Sequence variants of a minibinder against an Acinetobacter DUF4440 protein

The target was a DUF4440 domain-containing protein from Acinetobacter. Its binding site lay mostly across a set of β-strands, where hydrophobic side chains were interspersed with polar and charged ones, and extended into the neighbouring loops.

Target sequence: MEDILIKKLEDERFKSIVERRYEDFAKLVHPEMTYTHTSGITDSKQSYLDKLFDGFYDYKWIEHPISKIQIIGDIALVFGEMHCEVLAGNIQKILKNKSLAIWRKENNEWLFYAYQPTPLP

Starting binder, a helical protein of 70 residues: MSEEELLSEEEYYYQANLDAAYNAFKILKSLAKKNNAGLSDQDLVDLFKNFASDEDEFWEKVLKRGAEEN

Folding the sequences together gives this model.
């Protein structure tokens, strides 16, 4: 049951970004969210949202196969890959990464808490 | 020769995986503590084995780095 919900939330997280529905994306995001990029740069919730709204980050397409969802109480771990085309500061990037997404349940609501990639060859 | 050419591709990916594993480990350990989840360091290693590496030496480095920073 909860793993089906987490999968739907992951699908919506990515869909909202590609469809540029950033207010919808923001509703999924924990106030303490950290988003780490393979560059080593880590965005906060606010800095990631600012870059999305400003068009600094512009995701053209995302493929996000999930290999495993592990739920431990109020923590959900989503292991998979994130393949995407993104503009970052007018620089086109084609990314292929292993991914870990962490969701945290607070007040009976799952919120996106962290993203940690590692690059694939 | 660029700096990337001075580092082997294998060493680049190994170090990137190590940094990623350590950062993920740190985040989850902190979150597990806040949520009273009762996860040991070995439980965290077992969760992350396929994310970054399944090698014992790799995880010894991750755990050693965590111990030194705490």

The structures and binding effects described here, however plausible, were computed and not measured. The binder met the target through its first two helices and the loop between them. Each candidate was made from the best design so far and compared with it, and its edits were carried forward only if it ranked higher.

A16G + L31H was predicted to make the binder far inferior to the starting design. Both positions lay in the binder's first helix, where Ala16 had rested on target Pro119 and Leu31 on target Ile75, Arg104 and Tyr113. The edited binder could not be placed reliably on the target, so its contacts were unknown. Glycine tends to destabilise a helix and histidine is more polar than leucine, so either edit could have contributed.

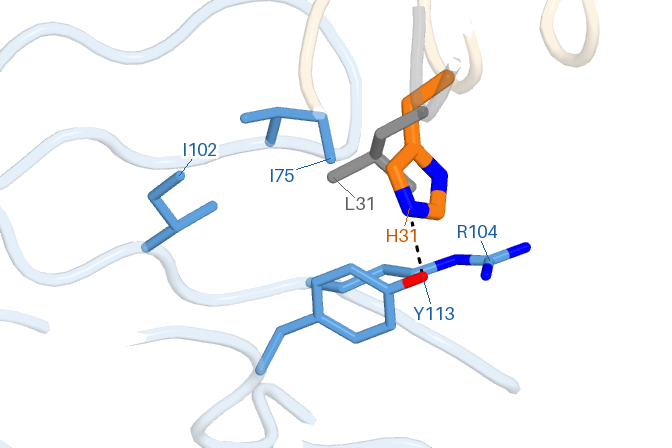
L31H with target Ile75, Ile102, Arg104 and Tyr113, showing the old side chain in gray, the new one in orange and target residues in blue. These views use one predicted model apiece and draw its polar contacts as dashes; the description keeps to bonds found in a majority of the models.

N23E was computed to be an affinity-reducing change. Asn23, in the binder's first helix, had lain against target Gln116 and formed a hydrogen bond with it, whereas glutamate only grazed that residue. The hydrogen bond from binder Asn35 to target Arg104 also disappeared. Glutamate is longer than asparagine and has no side-chain donor, which may have made it a poorer partner for the glutamine.

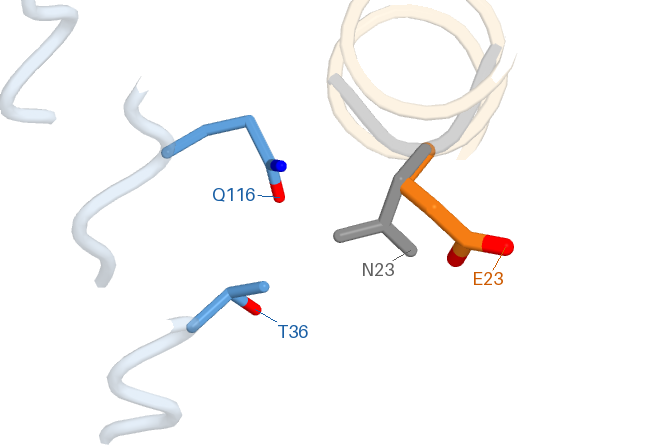
N23E beside target Thr36 and Gln116.

The binder with N35R + L47H was expected to bind less avidly than the starting design. At the end of the first helix, Arg35 traded the asparagine's contacts with target Ile75 and Arg104 for a salt bridge to target Asp74. In the second helix, binder Leu47 had covered target Gln70, Ile72 and Leu77; histidine hydrogen-bonded to Gln70 and still met Ile72, but no longer reached Leu77. The new polar interactions may not have repaid the lost packing, although neither edit was tested alone.

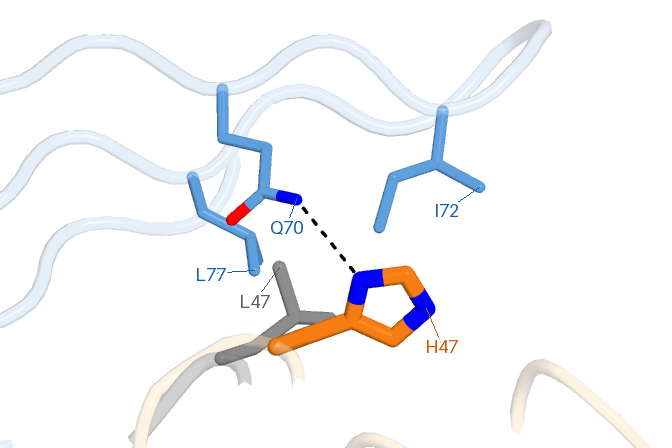
L47H with target Gln70, Ile72 and Leu77.

With N23D + N35H, the modelled association deteriorated sharply. Binder Asp23 lost the hydrogen bond to target Gln116 and scarcely met that residue. Binder His35 preserved the contact with target Ile75 and the hydrogen bond to Arg104, while also lying against Asp74. The contacts thus cast more suspicion on position 23, without establishing how the two edits shared the loss.

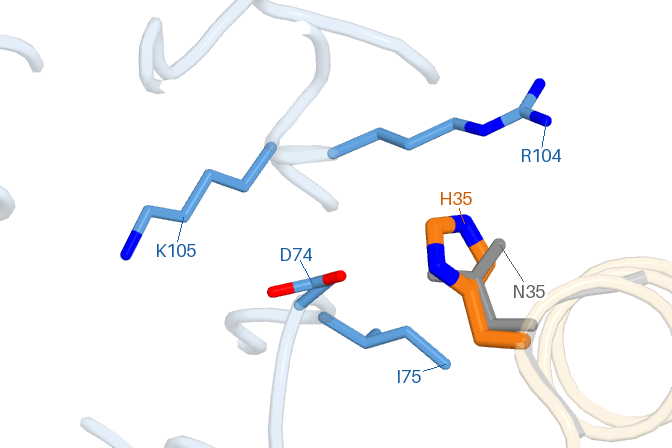
N35H among target Asp74, Ile75, Arg104 and Lys105.

In the case of L31W + A32T, predicted binding suffered. Binder Trp31 lay on target Ile72 and Ile75, giving up the leucine's contacts with Arg104 and Tyr113. Binder Thr32 made no lasting contact, where alanine had brushed target Ile75. The salt bridge from binder Lys34 to target Glu32 and the hydrogen bond from binder Asn35 to target Arg104 were also lost, suggesting that the added bulk disturbed this end of the helix.

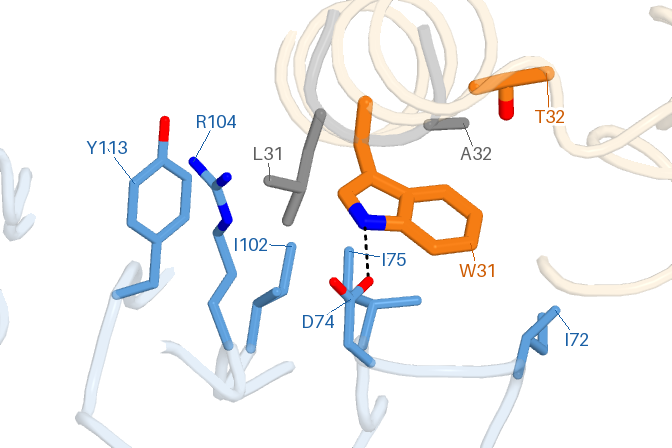
L31W + A32T with target Ile72, Ile75, Arg104 and Tyr113.

With L39T, the binder was predicted to hold the target less tightly. Leu39, in the loop after the binder's first helix, had leaned on target Ile72, but threonine found no stable partner. Among other shifts, binder Leu47 lost its contact with target Leu77. A shorter, more polar side chain was probably unable to reach and cover the isoleucine.

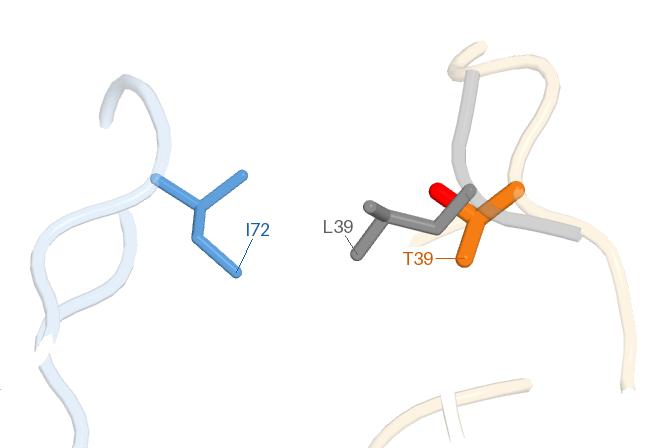
L39T near target Ile72.

N23H made the binder inferior to the starting design in the predictions. Like glutamate and aspartate at this position, histidine made only a marginal contact with target Gln116 and formed no hydrogen bond to it. Because histidine is mostly uncharged, negative charge alone could not account for the pattern. The size and hydrogen-bonding geometry of the asparagine amide offered a likelier explanation.

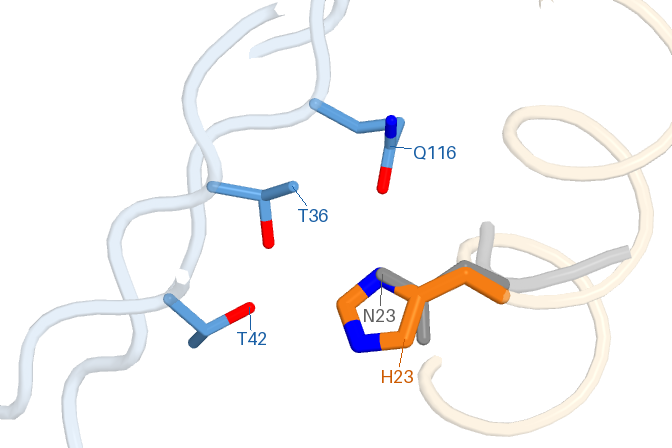
N23H with target Thr36, Thr42 and Gln116.

The E9M + L39V candidate had reduced computed affinity. Position 9, early in the binder's first helix, made no persistent contact as either glutamate or methionine. Binder Val39 only skimmed target Ile72, which leucine had rested against, and binder Leu47 lost its hold on target Ile72 and Leu77. Together with the threonine result, this suggested that position 39 needed length as well as hydrophobicity, although an effect of E9M could not be excluded.

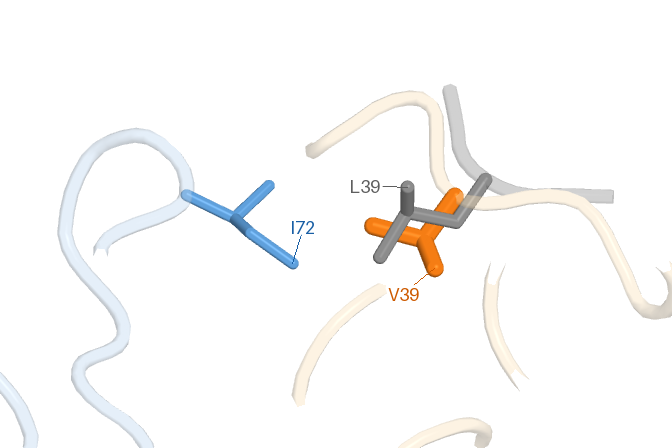
L39V near target Ile72.

The binder with N35T was expected to bind more avidly than the starting design, and it became the best design so far. Binder Asn35 had touched target Ile75 and hydrogen-bonded to Arg104, whereas threonine settled against target Asp74. These contacts did not readily explain the gain, but they indicated that the hydrogen bond at this position was dispensable.

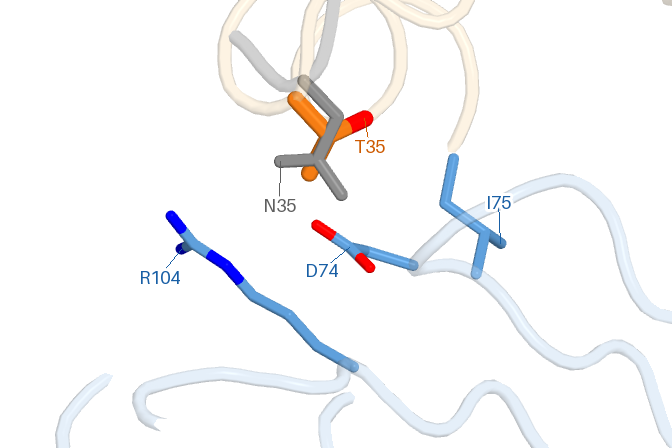
N35T with target Asp74, Ile75 and Arg104.

With L47A added to the N35T design, the modelled association deteriorated. Binder Leu47 had spanned target Gln70, Ile72 and Leu77, while alanine made only faint contact with target Gln70, Leu77 and Phe79. Trimming the side chain to a methyl group presumably left this largely hydrophobic stretch of the strands poorly covered.

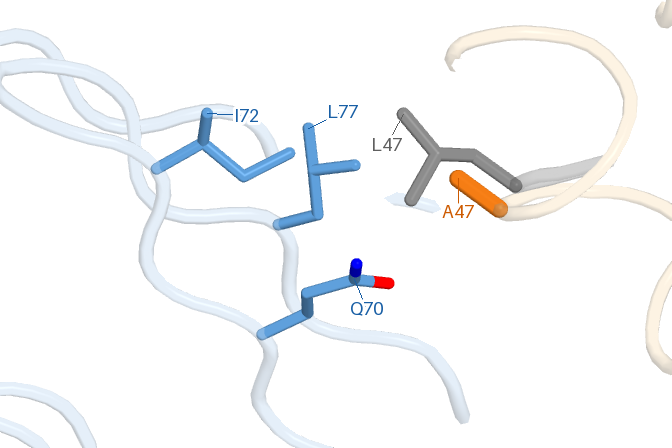
L47A opposite target Gln70, Ile72 and Leu77.

For N17M, predicted binding was essentially unaffected, and the edit was not kept. Asn17, in the binder's first helix, had hydrogen-bonded to target Thr118, which methionine merely brushed. The asparagine's bond apparently contributed little on balance, as can happen when water is an equally good partner for both groups.

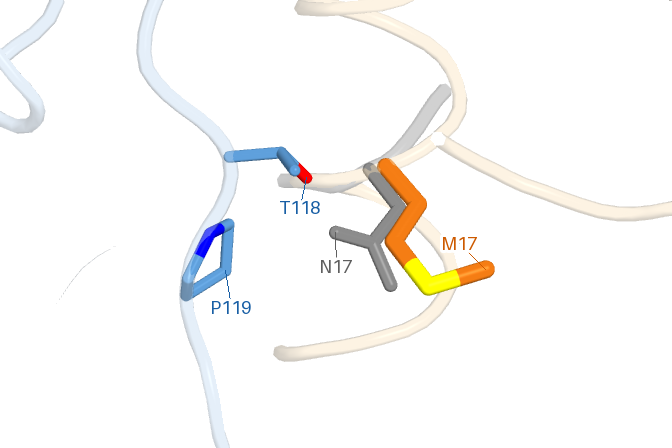
N17M beside target Thr118 and Pro119.

With T35A + R65Q, the binder was computed to bind far less tightly than the best design so far. Binder Ala35 touched target Ile75 in place of Asp74, and a hydrogen bond from binder Lys34 to target Tyr113 was lost. Position 65, in the binder's third helix, had no sustained contact before or after. Such modest changes did not fully explain so large a drop, and it could not be assigned to either edit.

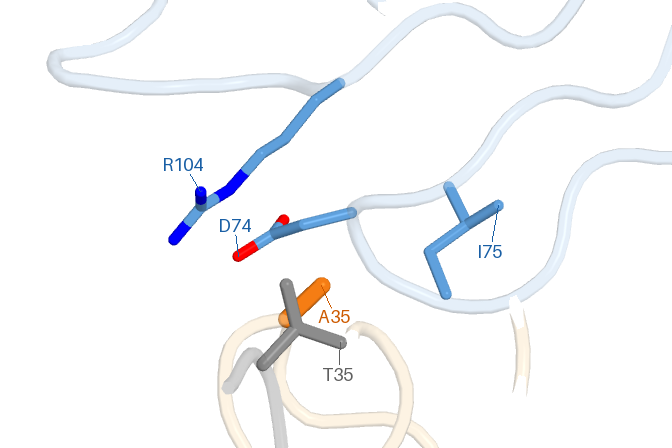
T35A with target Asp74, Ile75 and Arg104.

F48L was predicted to make the binder superior to the best design so far, and it was carried forward with N35T. Phe48, in the binder's second helix, had lain on target Phe79 and Leu100, whereas leucine retained only slight contact with Leu100. However, binder Asn50 now rested on target Phe79, and binder Phe51 reached target Pro117. The smaller side chain may have allowed its neighbours to sit more closely on the strands.

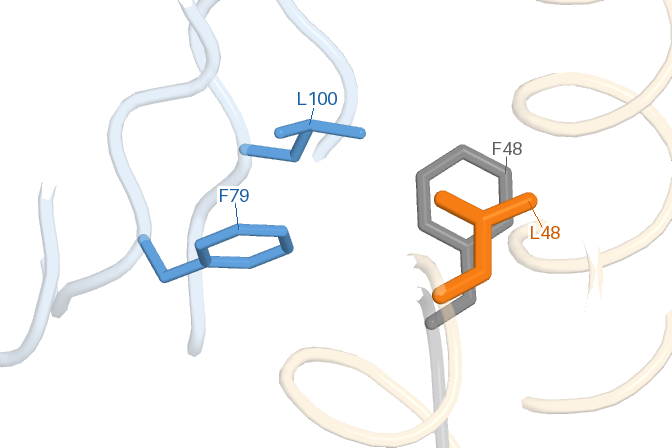
F48L with target Phe79 and Leu100.

L31K, made on the N35T + F48L design, was an affinity-reducing change in the predictions. Binder Lys31 hydrogen-bonded to the backbone of target Glu32 and lay along Tyr113 and Ala114, but gave up the leucine's contacts with target Ile75 and Arg104. Binder Leu28 also lost target Ile75, and binder Lys34 its bond to target Tyr113. This single edit supported what the paired histidine and tryptophan edits had suggested, that the site suited a medium-sized aliphatic side chain.

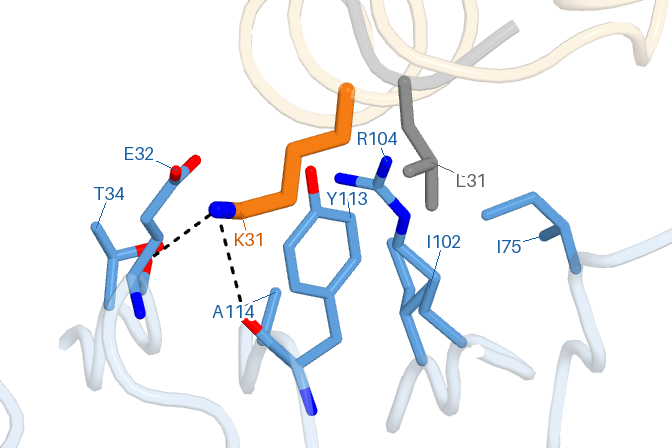
L31K among target Glu32, Ile75, Arg104, Tyr113 and Ala114.

The binder with Y13V + N50F was expected to bind about as avidly as the best design so far, and neither edit was retained. Tyr13, in the binder's first helix, had stretched over target Pro119, Leu120 and Pro121, while valine hardly reached Pro119. Binder Phe50 kept the asparagine's contact with target Phe79 and added Ser67 and Lys68. A gain at one position may have offset a loss at the other, or both effects may have been small.

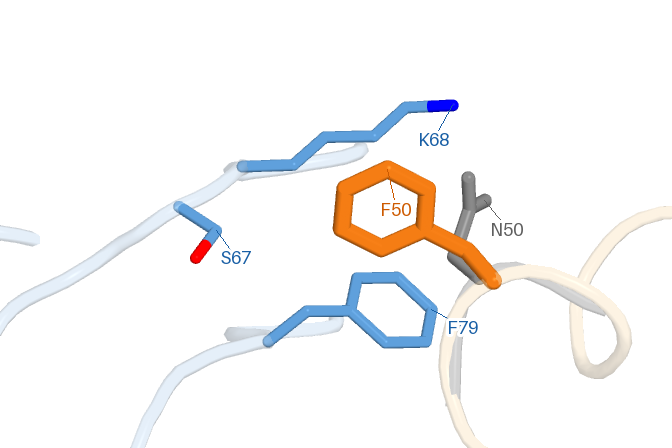
N50F with target Ser67, Lys68 and Phe79.

With N17D + G66Y, the modelled association improved, and both edits joined N35T + F48L. In the parent design, binder Asn17 had by then only a glancing contact with target Thr118, and aspartate restored a hydrogen bond there. A carboxylate is a stronger acceptor than an amide, so it could have helped even though the asparagine's bond had been expendable. Binder position 66 made no lasting target contact in either form, but replacing glycine may have steadied the third helix. Either edit, or both, could have produced the gain.

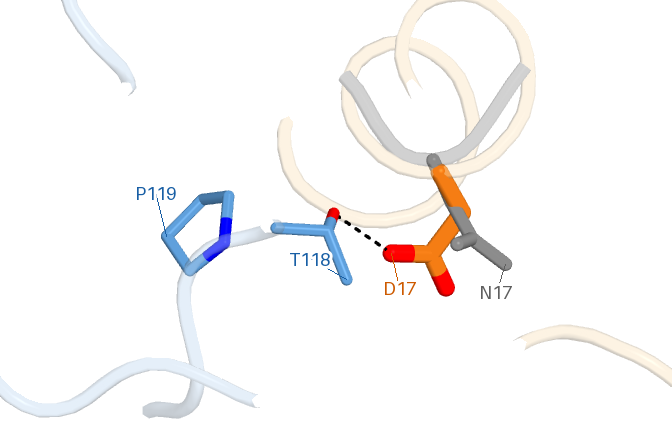
N17D beside target Thr118 and Pro119.

As for L44A, predicted binding was little changed, and leucine was retained. This position in the binder's second helix did not consistently engage the target with either side chain. Binder Leu39 lost its contact with target Ile72 at no evident cost, a caution against attributing the earlier results at position 39 to that contact alone.

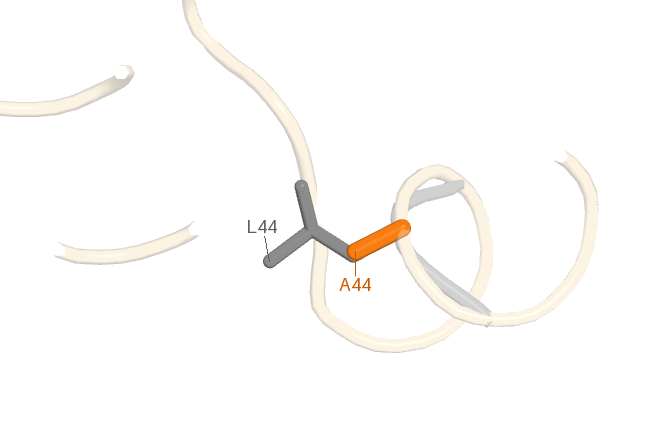
L44A, with no target residue close enough to be drawn.

With A24R, the binder was predicted to bind less tightly than the best design so far. Ala24, in the binder's first helix, had lightly touched target Leu100 and Gln116. Arginine pressed on both and hydrogen-bonded to the target's Gln116 backbone and to Thr118. Meanwhile, binder Asp17 lost its bond to target Thr118, and binder Asn50 and Phe51 parted from target Phe79 and Leu100, respectively. The long side chain appeared to make its own contacts by displacing those of its neighbours.

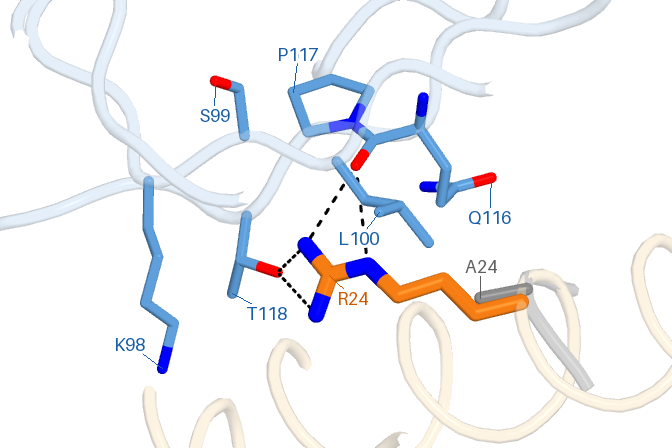
A24R among target Lys98, Leu100, Gln116 and Thr118.

K34M + T35M left the binder on par with the best design so far in computed binding, and was not adopted. Binder Lys34 had formed a salt bridge with target Glu32 and a hydrogen bond to Tyr113, while sitting near the like charge of target Arg104; methionine only grazed Arg104 and Tyr113. Binder Met35 kept the contact with target Asp74 and added Ile75 and Arg104, although binder Leu28 lost target Ile75. Broader packing and relief of charge repulsion may have balanced the lost interactions.

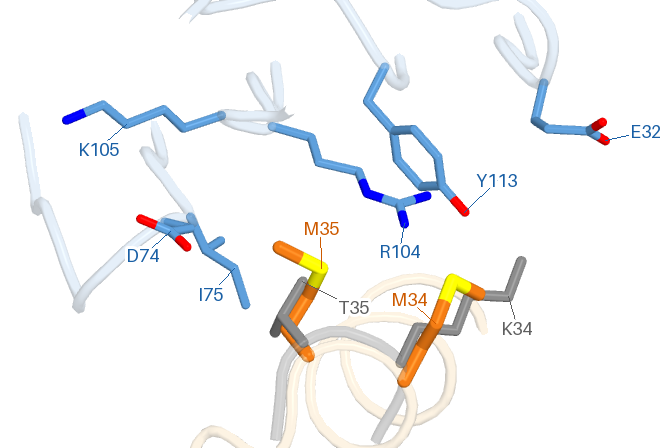
K34M + T35M with target Glu32, Asp74, Ile75, Arg104 and Tyr113.

The best design overall carried N17D + N35T + F48L + G66Y. It ranked far above the starting design in predicted binding, and its interface was modelled with confidence.

Final binder sequence: MSEEELLSEEEYYYQADLDAAYNAFKILKSLAKKTNAGLSDQDLVDLLKNFASDEDEFWEKVLKRYAEEN

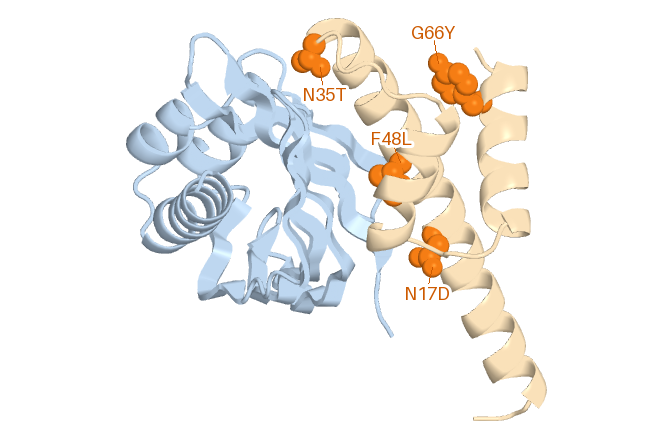
The whole final complex, with the target in pale blue, the binder in pale orange and the side chains that differ from the start as orange spheres.

Taken together, the predictions favoured a binder that covered the target's hydrophobic strand residues with medium-sized aliphatic side chains. Leucine was preferred at binder position 31, against target Ile75, Arg104 and Tyr113; at position 39, beside target Ile72; and at position 47, over target Gln70, Ile72 and Leu77. Leucine also outranked phenylalanine at binder position 48. Binder Phe51 lay across a broad target surface that included Phe79, Leu100 and Gln116, but it was never varied, so its importance was inferred from the structure alone.

Among the binder's polar positions, the clearest predicted preference was for Asn23, paired with target Gln116 and, in the final model, Thr36. Threonine was favoured over asparagine at binder position 35, next to target Asp74, while binder Asp17, facing target Thr118, was supported only in combination with G66Y. Binder position 44 accepted alanine, and positions 13, 34 and 50 tolerated change within the pairs tested. The predictions argued against replacing the binder's Asn23, against shorter or more polar substitutes for its interface leucines, and against a long side chain such as arginine at position 24, even when the substitution brought new hydrogen bonds.